# Side-chain requirements of a nanobody against the protease Prp

The surface covered by the binder on Prp, a ribosomal processing cysteine protease from Bacillota, consisted mainly of β-strands, with loops at its margins. It mixed hydrophobic side chains with polar and acidic ones.

Target sequence: MISVAITKRNNQYYSILFDGHAGYDDAGYDIVCSAVSVLVLNTINSIEKFTDDAMTTEFVEEDGHIFTTFPESLSEKSQVLLDAMLLGLEEIQKQYGDEYISLLYKEV

Starting nanobody (VHH): DVQLQESGGGLVQAGGSLRLSCAASGSISDALLIGWWRQAPGKEREFVARIIGGENEALADSVKGRFTISIDSAENTLALQMNRLKPEDTAVYYCFAVEESPYWGQGTQVTVSS

The predicted pose of the binder on its target:
Amino acid sequence: MISVAITKRNNQYYSILFDGHAGYDDAGYDIVCSAVSVLVLNTINSIEKFTDDAMTTEFVEEDGHIFTTFPESLSEKSQVLLDAMLLGLEEIQKQYGDEYISLLYKEV
Amino acid sequence: DVQLQESGGGLVQAGGSLRLSCAASGSISDALLIGWWRQAPGKEREFVARIIGGENEALADSVKGRFTISIDSAENTLALQMNRLKPEDTAVYYCFAVEESPYWGQGTQVTVSS
Repeated sequence: MISVAITKRNNQYYSILFDGHAGYDDAGYDIVCSAVSVLVLNTINSIEKFTDDAMTTEFVEEDGHIFTTFPESLSEKSQVLLDAMLLGLEEIQKQYGDEYISLLYKEV
Repeated sequence: DVQLQESGGGLVQAGGSLRLSCAASGSISDALLIGWWRQAPGKEREFVARIIGGENEALADSVKGRFTISIDSAENTLALQMNRLKPEDTAVYYCFAVEESPYWGQGTQVTVSS
């Protein structure tokens, strides 16, 4: 099961945790893993490319682990990009079900 | 802000067992992610086991069936039960947690002799 955890602080995005590690599953898992990872990475890369917002990202390649933190206020551009990412993730979960993708939302 | 302290490492013969514990200053059951990574001499740090959202467990293929990860809410500790240990399991084992930020422990040495 692929896991994405999103945290907010004071109604603003604070962190994203992507964990695609769980060993090999069926072809449906591979498809969902690819779709989720592209959405997360494209969003992170877009924030880095198109904004000056502070962001730190940790990659653990063998674990399929990505952790990104936004330590300061986010621009409206970043908020829209993150909202679009969540929209896509929620549609993937709706299409494939909770056994393929877990979305966790937490206020911190 | 969160402090992580590992314990339970040591020297053990192949086929033996060890139980690692990680004590945290914050609530372990509320962590987004908590788990164990290890680093053998001259190698990169590698994933061992983790729990996301207090319930979503995963273990590395190399330890499945031998290791068990668990949270002890009463003691506020993360545990790693390691059974049927092999010399290849020799490493420094690190507790890792993600709450509002990522935190690493100092590590505990596990040595498995043949």

All structures and binding outcomes described here were computed rather than measured. Residues are numbered sequentially along each chain, not by an antibody scheme. Mutations always refer to the nanobody, and each mutant was built on and compared with the reference, the best design up to that point.

## 1. G53F

G53F increased predicted affinity and became the reference. The CDR2 glycine had only grazed target L104, whereas phenylalanine lay against target A5, T7, L104, Y105 and K106. Binder I52 and N56 also gained contact with L104, although N56 lost its hydrogen bond to target S3. The ring probably covered strand surface that glycine had left exposed.

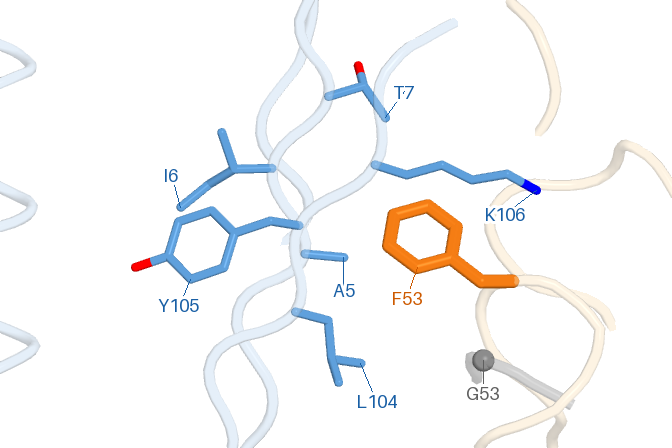
G53F (old side chain gray, new orange) beside target A5, T7, L104, Y105 and K106 (blue). Only one of the repeated predictions is pictured each time, with dashes for its possible hydrogen bonds; some don't hold up in repeat predictions, and the text doesn't count them.

## 2. L32V+N56E

The calculation favored L32V+N56E, and both mutations were carried forward. In CDR1, residue 32 exchanged contacts with target T7 and F67 for one with L17. In CDR2, glutamate kept the contact with target L104, reached M1, and hydrogen-bonded to S3 and S102. A longer side chain accepting bonds from serine hydroxyls offered a plausible explanation, but neither mutation was tested alone.

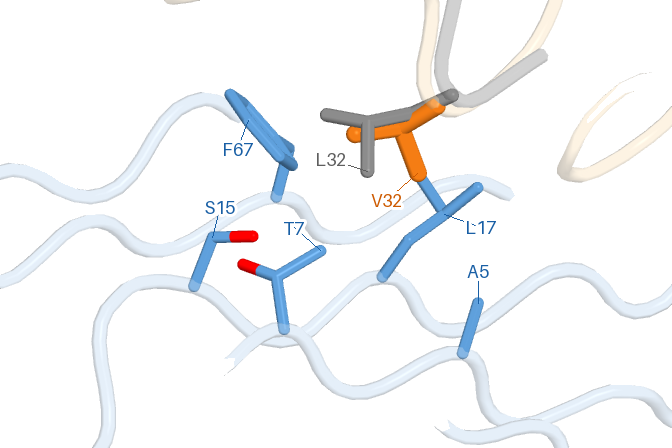
L32V with target T7, L17 and F67.

## 3. S29G+I52H

With S29G+I52H, predicted affinity decreased sharply, and the reference stood. Previously, the backbone of CDR1 S29 had hydrogen-bonded to target K106, and CDR2 I52 had rested on target L17, D19 and L104. The mutant could not be placed reliably on the target, so added loop flexibility and a polar ring in a partly hydrophobic site remained conjectural causes.

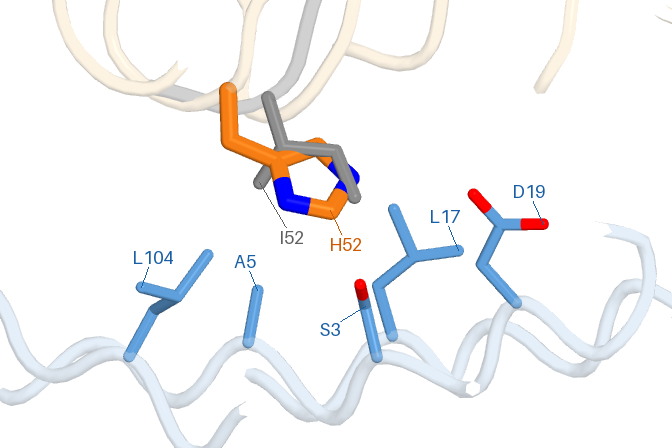
I52H with target L17, D19 and L104.

## 4. I52V

I52V was disfavored by the calculation and was dropped. Valine still met target L104 but no longer reached L17 or D19. Binder L33 gained a contact with D19, apparently without making up for the missing methyl group.

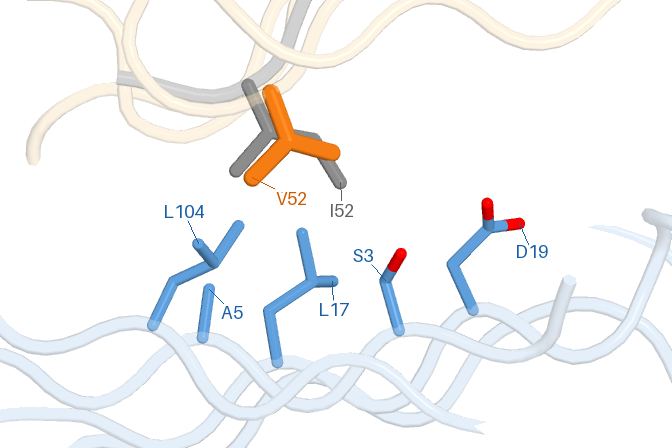
I52V near target L17, D19 and L104.

## 5. F53I

F53I caused a large decrease in predicted affinity and was not kept. Phenylalanine had stretched from target A5 and T7 to L104, Y105 and K106, while the isoleucine mutant had no dependable modelled arrangement. Hydrophobicity alone therefore seemed insufficient here.

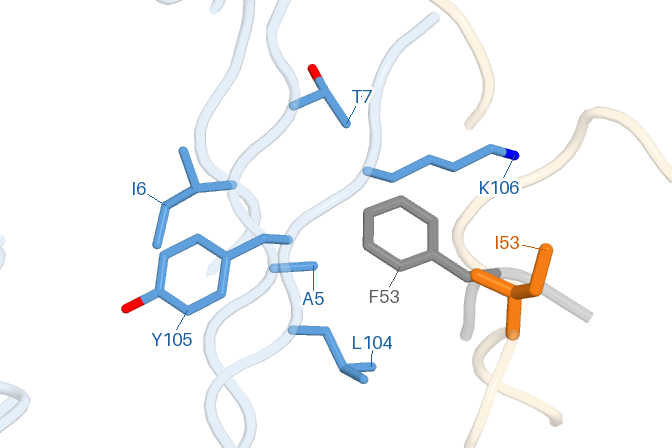
F53I with target A5, T7 and L104 to K106.

## 6. F53S+F96M

The calculation strongly disfavored F53S+F96M, leaving the reference unchanged. Serine made only faint contact with target A5 and K106. In CDR3, methionine settled against target V60, which F96 had merely brushed along with H65. Loss of the ring at 53 was the likelier cause, although the mutations were not separated.

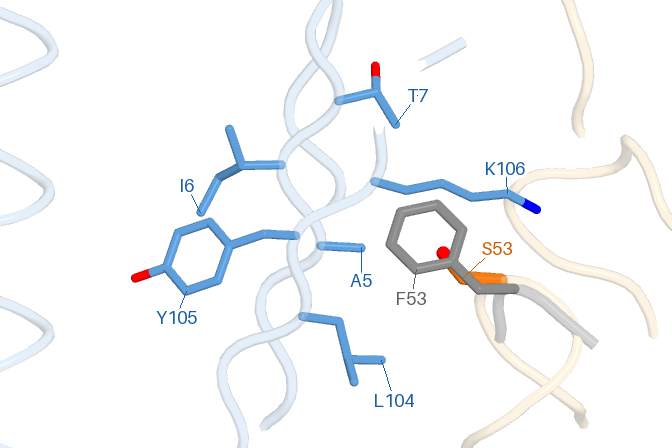
F53S beside target A5, T7, L104 and K106.

## 7. S29L+V98I

Predicted affinity increased with S29L+V98I, which became the reference. Residue 29 retained its backbone hydrogen bond to target K106, and CDR3 residue 98 stayed against target F67. Isoleucine may have covered that ring more fully, but the unchanged partners did not explain the gain or identify its source.

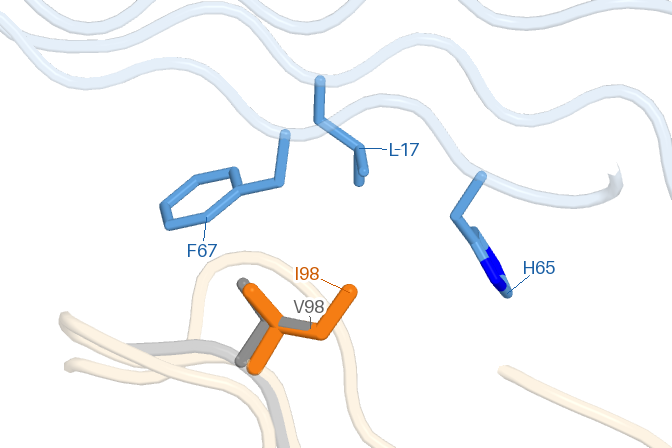
V98I with target L17, H65 and F67.

## 8. E100D

E100D left predicted affinity essentially unchanged and was not adopted. Both acids at this CDR3 position only skimmed target F67 and T69, so shortening the side chain probably had little to disturb.

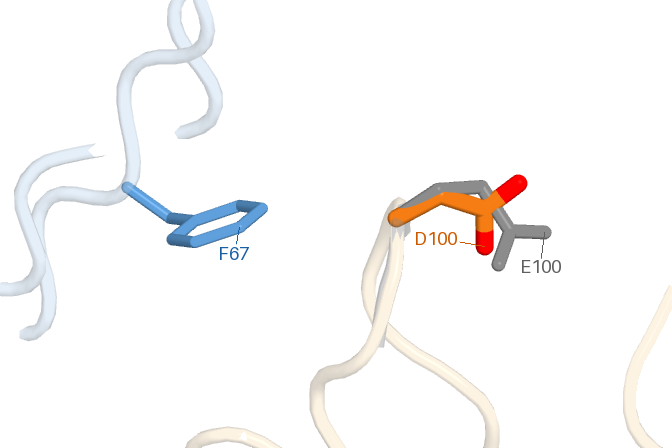
E100D beside target F67.

## 9. I98F

For I98F, predicted affinity decreased, and isoleucine was retained. Phenylalanine added target S15 to the existing F67 contact. Binder F47 and F96 gained contacts with target H65 and F67, respectively, and the E100 backbone bonded to target T69. However, binder L29 and R50 lost their hydrogen bonds to target K106 and S3, and L33 left target H65. The bulkier ring may have shifted the nanobody at the expense of these interactions.

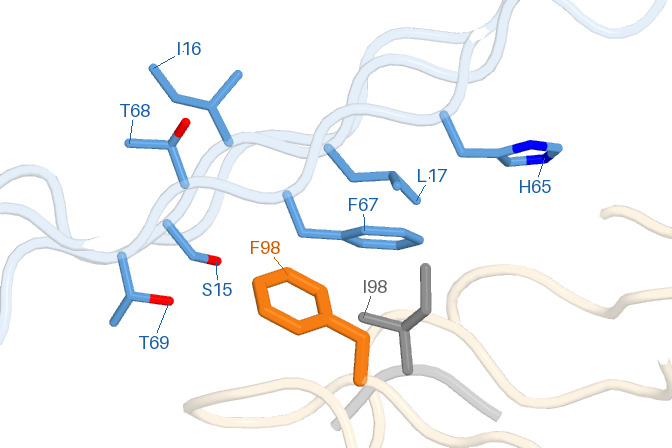
I98F with target S15, H65, F67 and T69.

## 10. G54S+P102G

G54S+P102G was neither clearly favored nor disfavored by the calculation, and the reference remained. CDR2 residue 54 had no persistent target contact in either form. In CDR3, the packing of proline against target E58 and V60 gave way to hydrogen bonds to E58 from the G102 backbone and binder S101, possibly an even exchange.

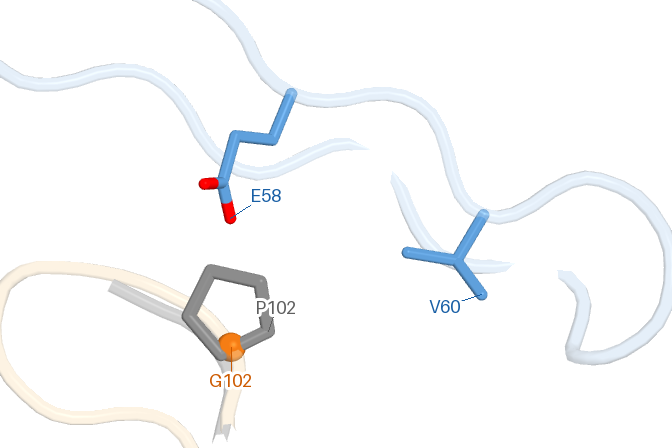
P102G with target E58 and V60.

## 11. A31L+E99L+E100D

The mutant A31L+E99L+E100D showed increased predicted affinity and became the reference. CDR1 residue 31 still lacked a lasting target contact, and CDR3 residue 99 remained marginal to target F67. D100 added only a glancing contact with target Y14. Since E100D alone had been neutral, the leucines or the combination probably mattered, but the contacts did not show how.

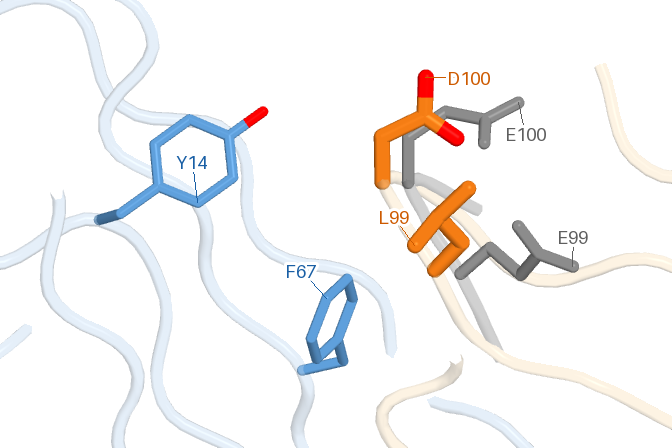
E99L and E100D near target Y14 and F67.

## 12. V32T+I98A+L99Y

V32T+I98A+L99Y decreased predicted affinity substantially and was discarded. Threonine still met target L17 and alanine still met F67, while tyrosine only skirted target Y14, F67 and T69. Binder L33 lost target H65, and I52 lost target D19. A hydroxyl beside L17 and a smaller group on F67 could both have weakened hydrophobic packing, though no single cause was isolated.

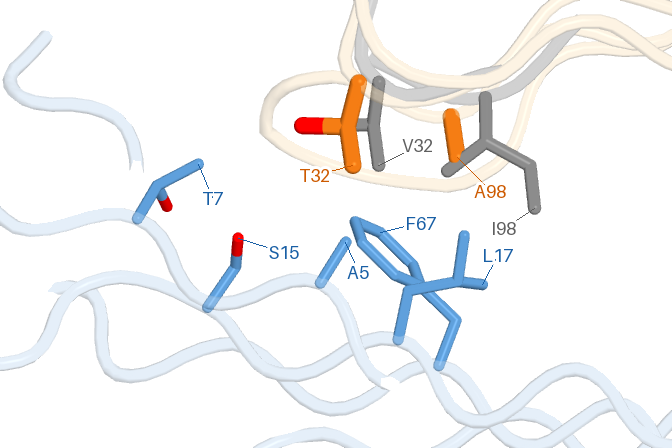
V32T and I98A with target L17 and F67.

## 13. V32I+E56D

The calculation disfavored V32I+E56D, so neither mutation was kept. Isoleucine added target T7 and F67 to its L17 contact, and binder I98 also reached L17. Aspartate retained target L104 but lost M1 and the hydrogen bonds to S3 and S102. This suggested that reach, and not just charge, mattered at 56, although crowding at 32 could not be excluded.

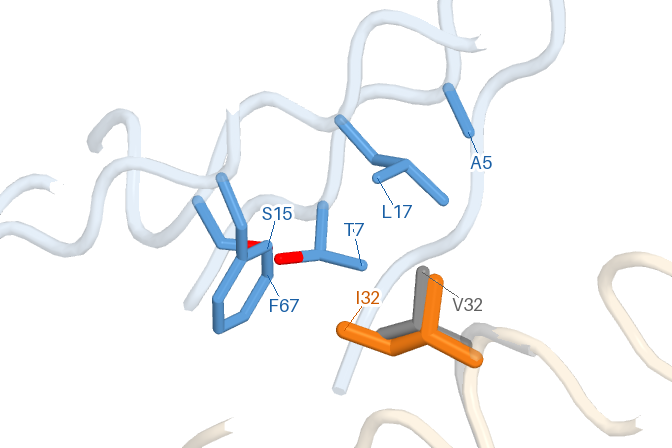
V32I with target T7, L17 and F67.

## 14. D30T+R50K+I52L

A large decrease in predicted affinity followed D30T+R50K+I52L, and the reference was retained. CDR1 residue 30 lost its slight contact with target K106. In CDR2, lysine lay against target D19 and preserved the salt bridge, but lacked arginine's hydrogen bond to S3. Leucine, like valine before it, kept target L104 while losing L17 and D19, although binder I98 gained L17. Side-chain shape may thus have mattered at both 50 and 52.

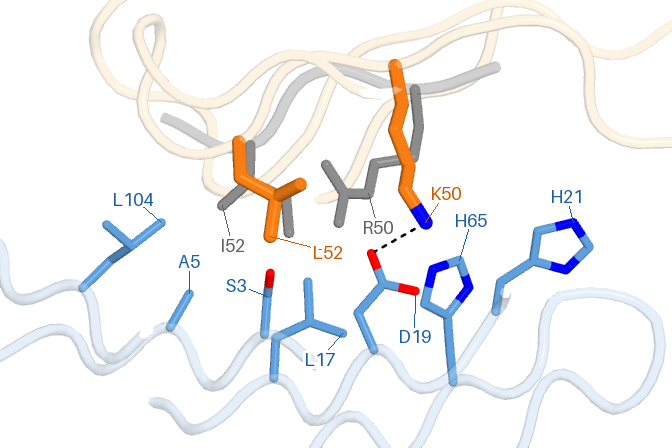
R50K and I52L with target S3, L17, D19 and L104.

## 15. F53T+S101D

F53T+S101D was heavily disfavored by the calculation and was set aside. Threonine made only weak contact with target L104 and K106, and CDR3 residue 101 traded a marginal contact with target F67 for one with T69. Binder V32 and I52 left target L17, and L33 left H65. New hydrogen bonds (binder D30 to target K106, binder E55 to target S3) and contact between binder W37 and target V60 apparently could not compensate.

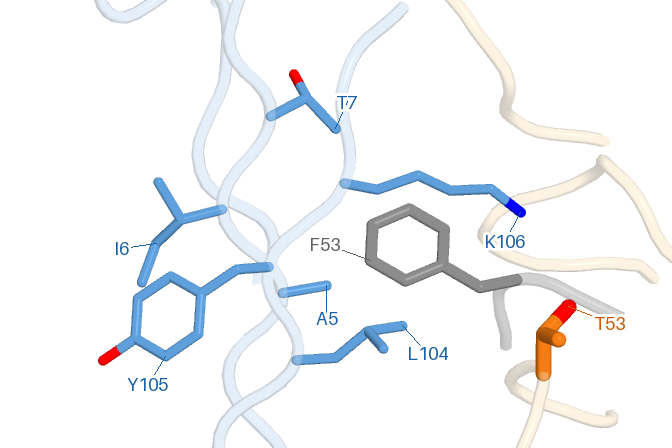
F53T beside target A5, T7, L104 and K106.

## 16. L29Q+F53M

Predicted affinity decreased markedly for L29Q+F53M, which was not adopted. Glutamine preserved the backbone bond to target K106. Methionine held target A5, L104 and K106 but missed T7 and Y105. Framework W37 gained packing and a hydrogen bond with target D63, while binder F96 and P102 lost target V60. A flexible chain probably replaced the flat ring poorly, though L29Q may have contributed.

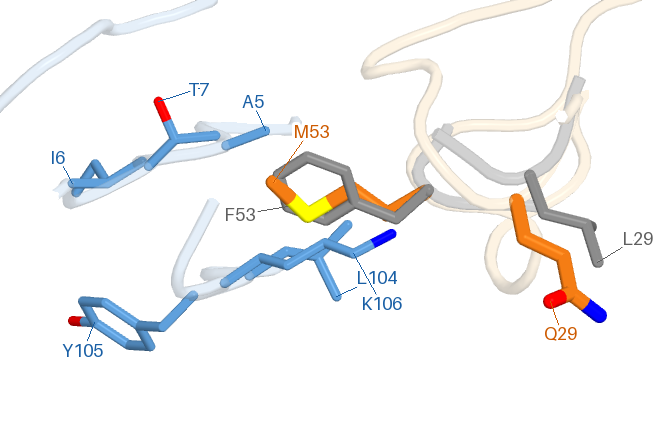
L29Q and F53M with target A5, T7 and L104 to K106.

## What the predictions favor on this surface

The best design was mutant 11, carrying S29L+A31L+L32V+G53F+N56E+V98I+E99L+E100D. Its predicted affinity was far above that of the starting nanobody, and its interface was modelled with confidence.

Final sequence: DVQLQESGGGLVQAGGSLRLSCAASGSILDLVLIGWWRQAPGKEREFVARIIFGEEEALADSVKGRFTISIDSAENTLALQMNRLKPEDTAVYYCFAILDSPYWGQGTQVTVSS

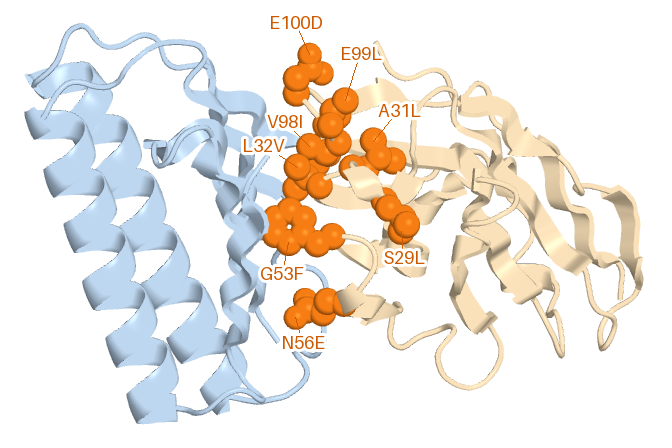
The final complex, with the target pale blue, the nanobody pale orange and side chains differing from the start as orange spheres.

The clearest preferences lay in CDR2. The predictions favored phenylalanine at 53, spanning target A5, T7 and L104 to K106, and isoleucine at 52, bridging target L17, D19 and L104. With evidence only from combined mutations, they also favored arginine at 50 for target D19 and S3, and glutamate at 56 for target S3 and S102.

Elsewhere, the preferred design placed moderate aliphatic side chains on hydrophobic surface, with V32 on target L17 and I98 on target F67, while its residue 29 backbone bonded to target K106. Positions 54 and 100 tolerated the small changes tried.

The calculations argued against smaller or nonaromatic residues at 53, replacement of I52, and a bulky ring at 98. Less directly, they discouraged shortening the charged side chains at 50 and 56. New contacts were no assurance of higher predicted affinity when established ones were lost.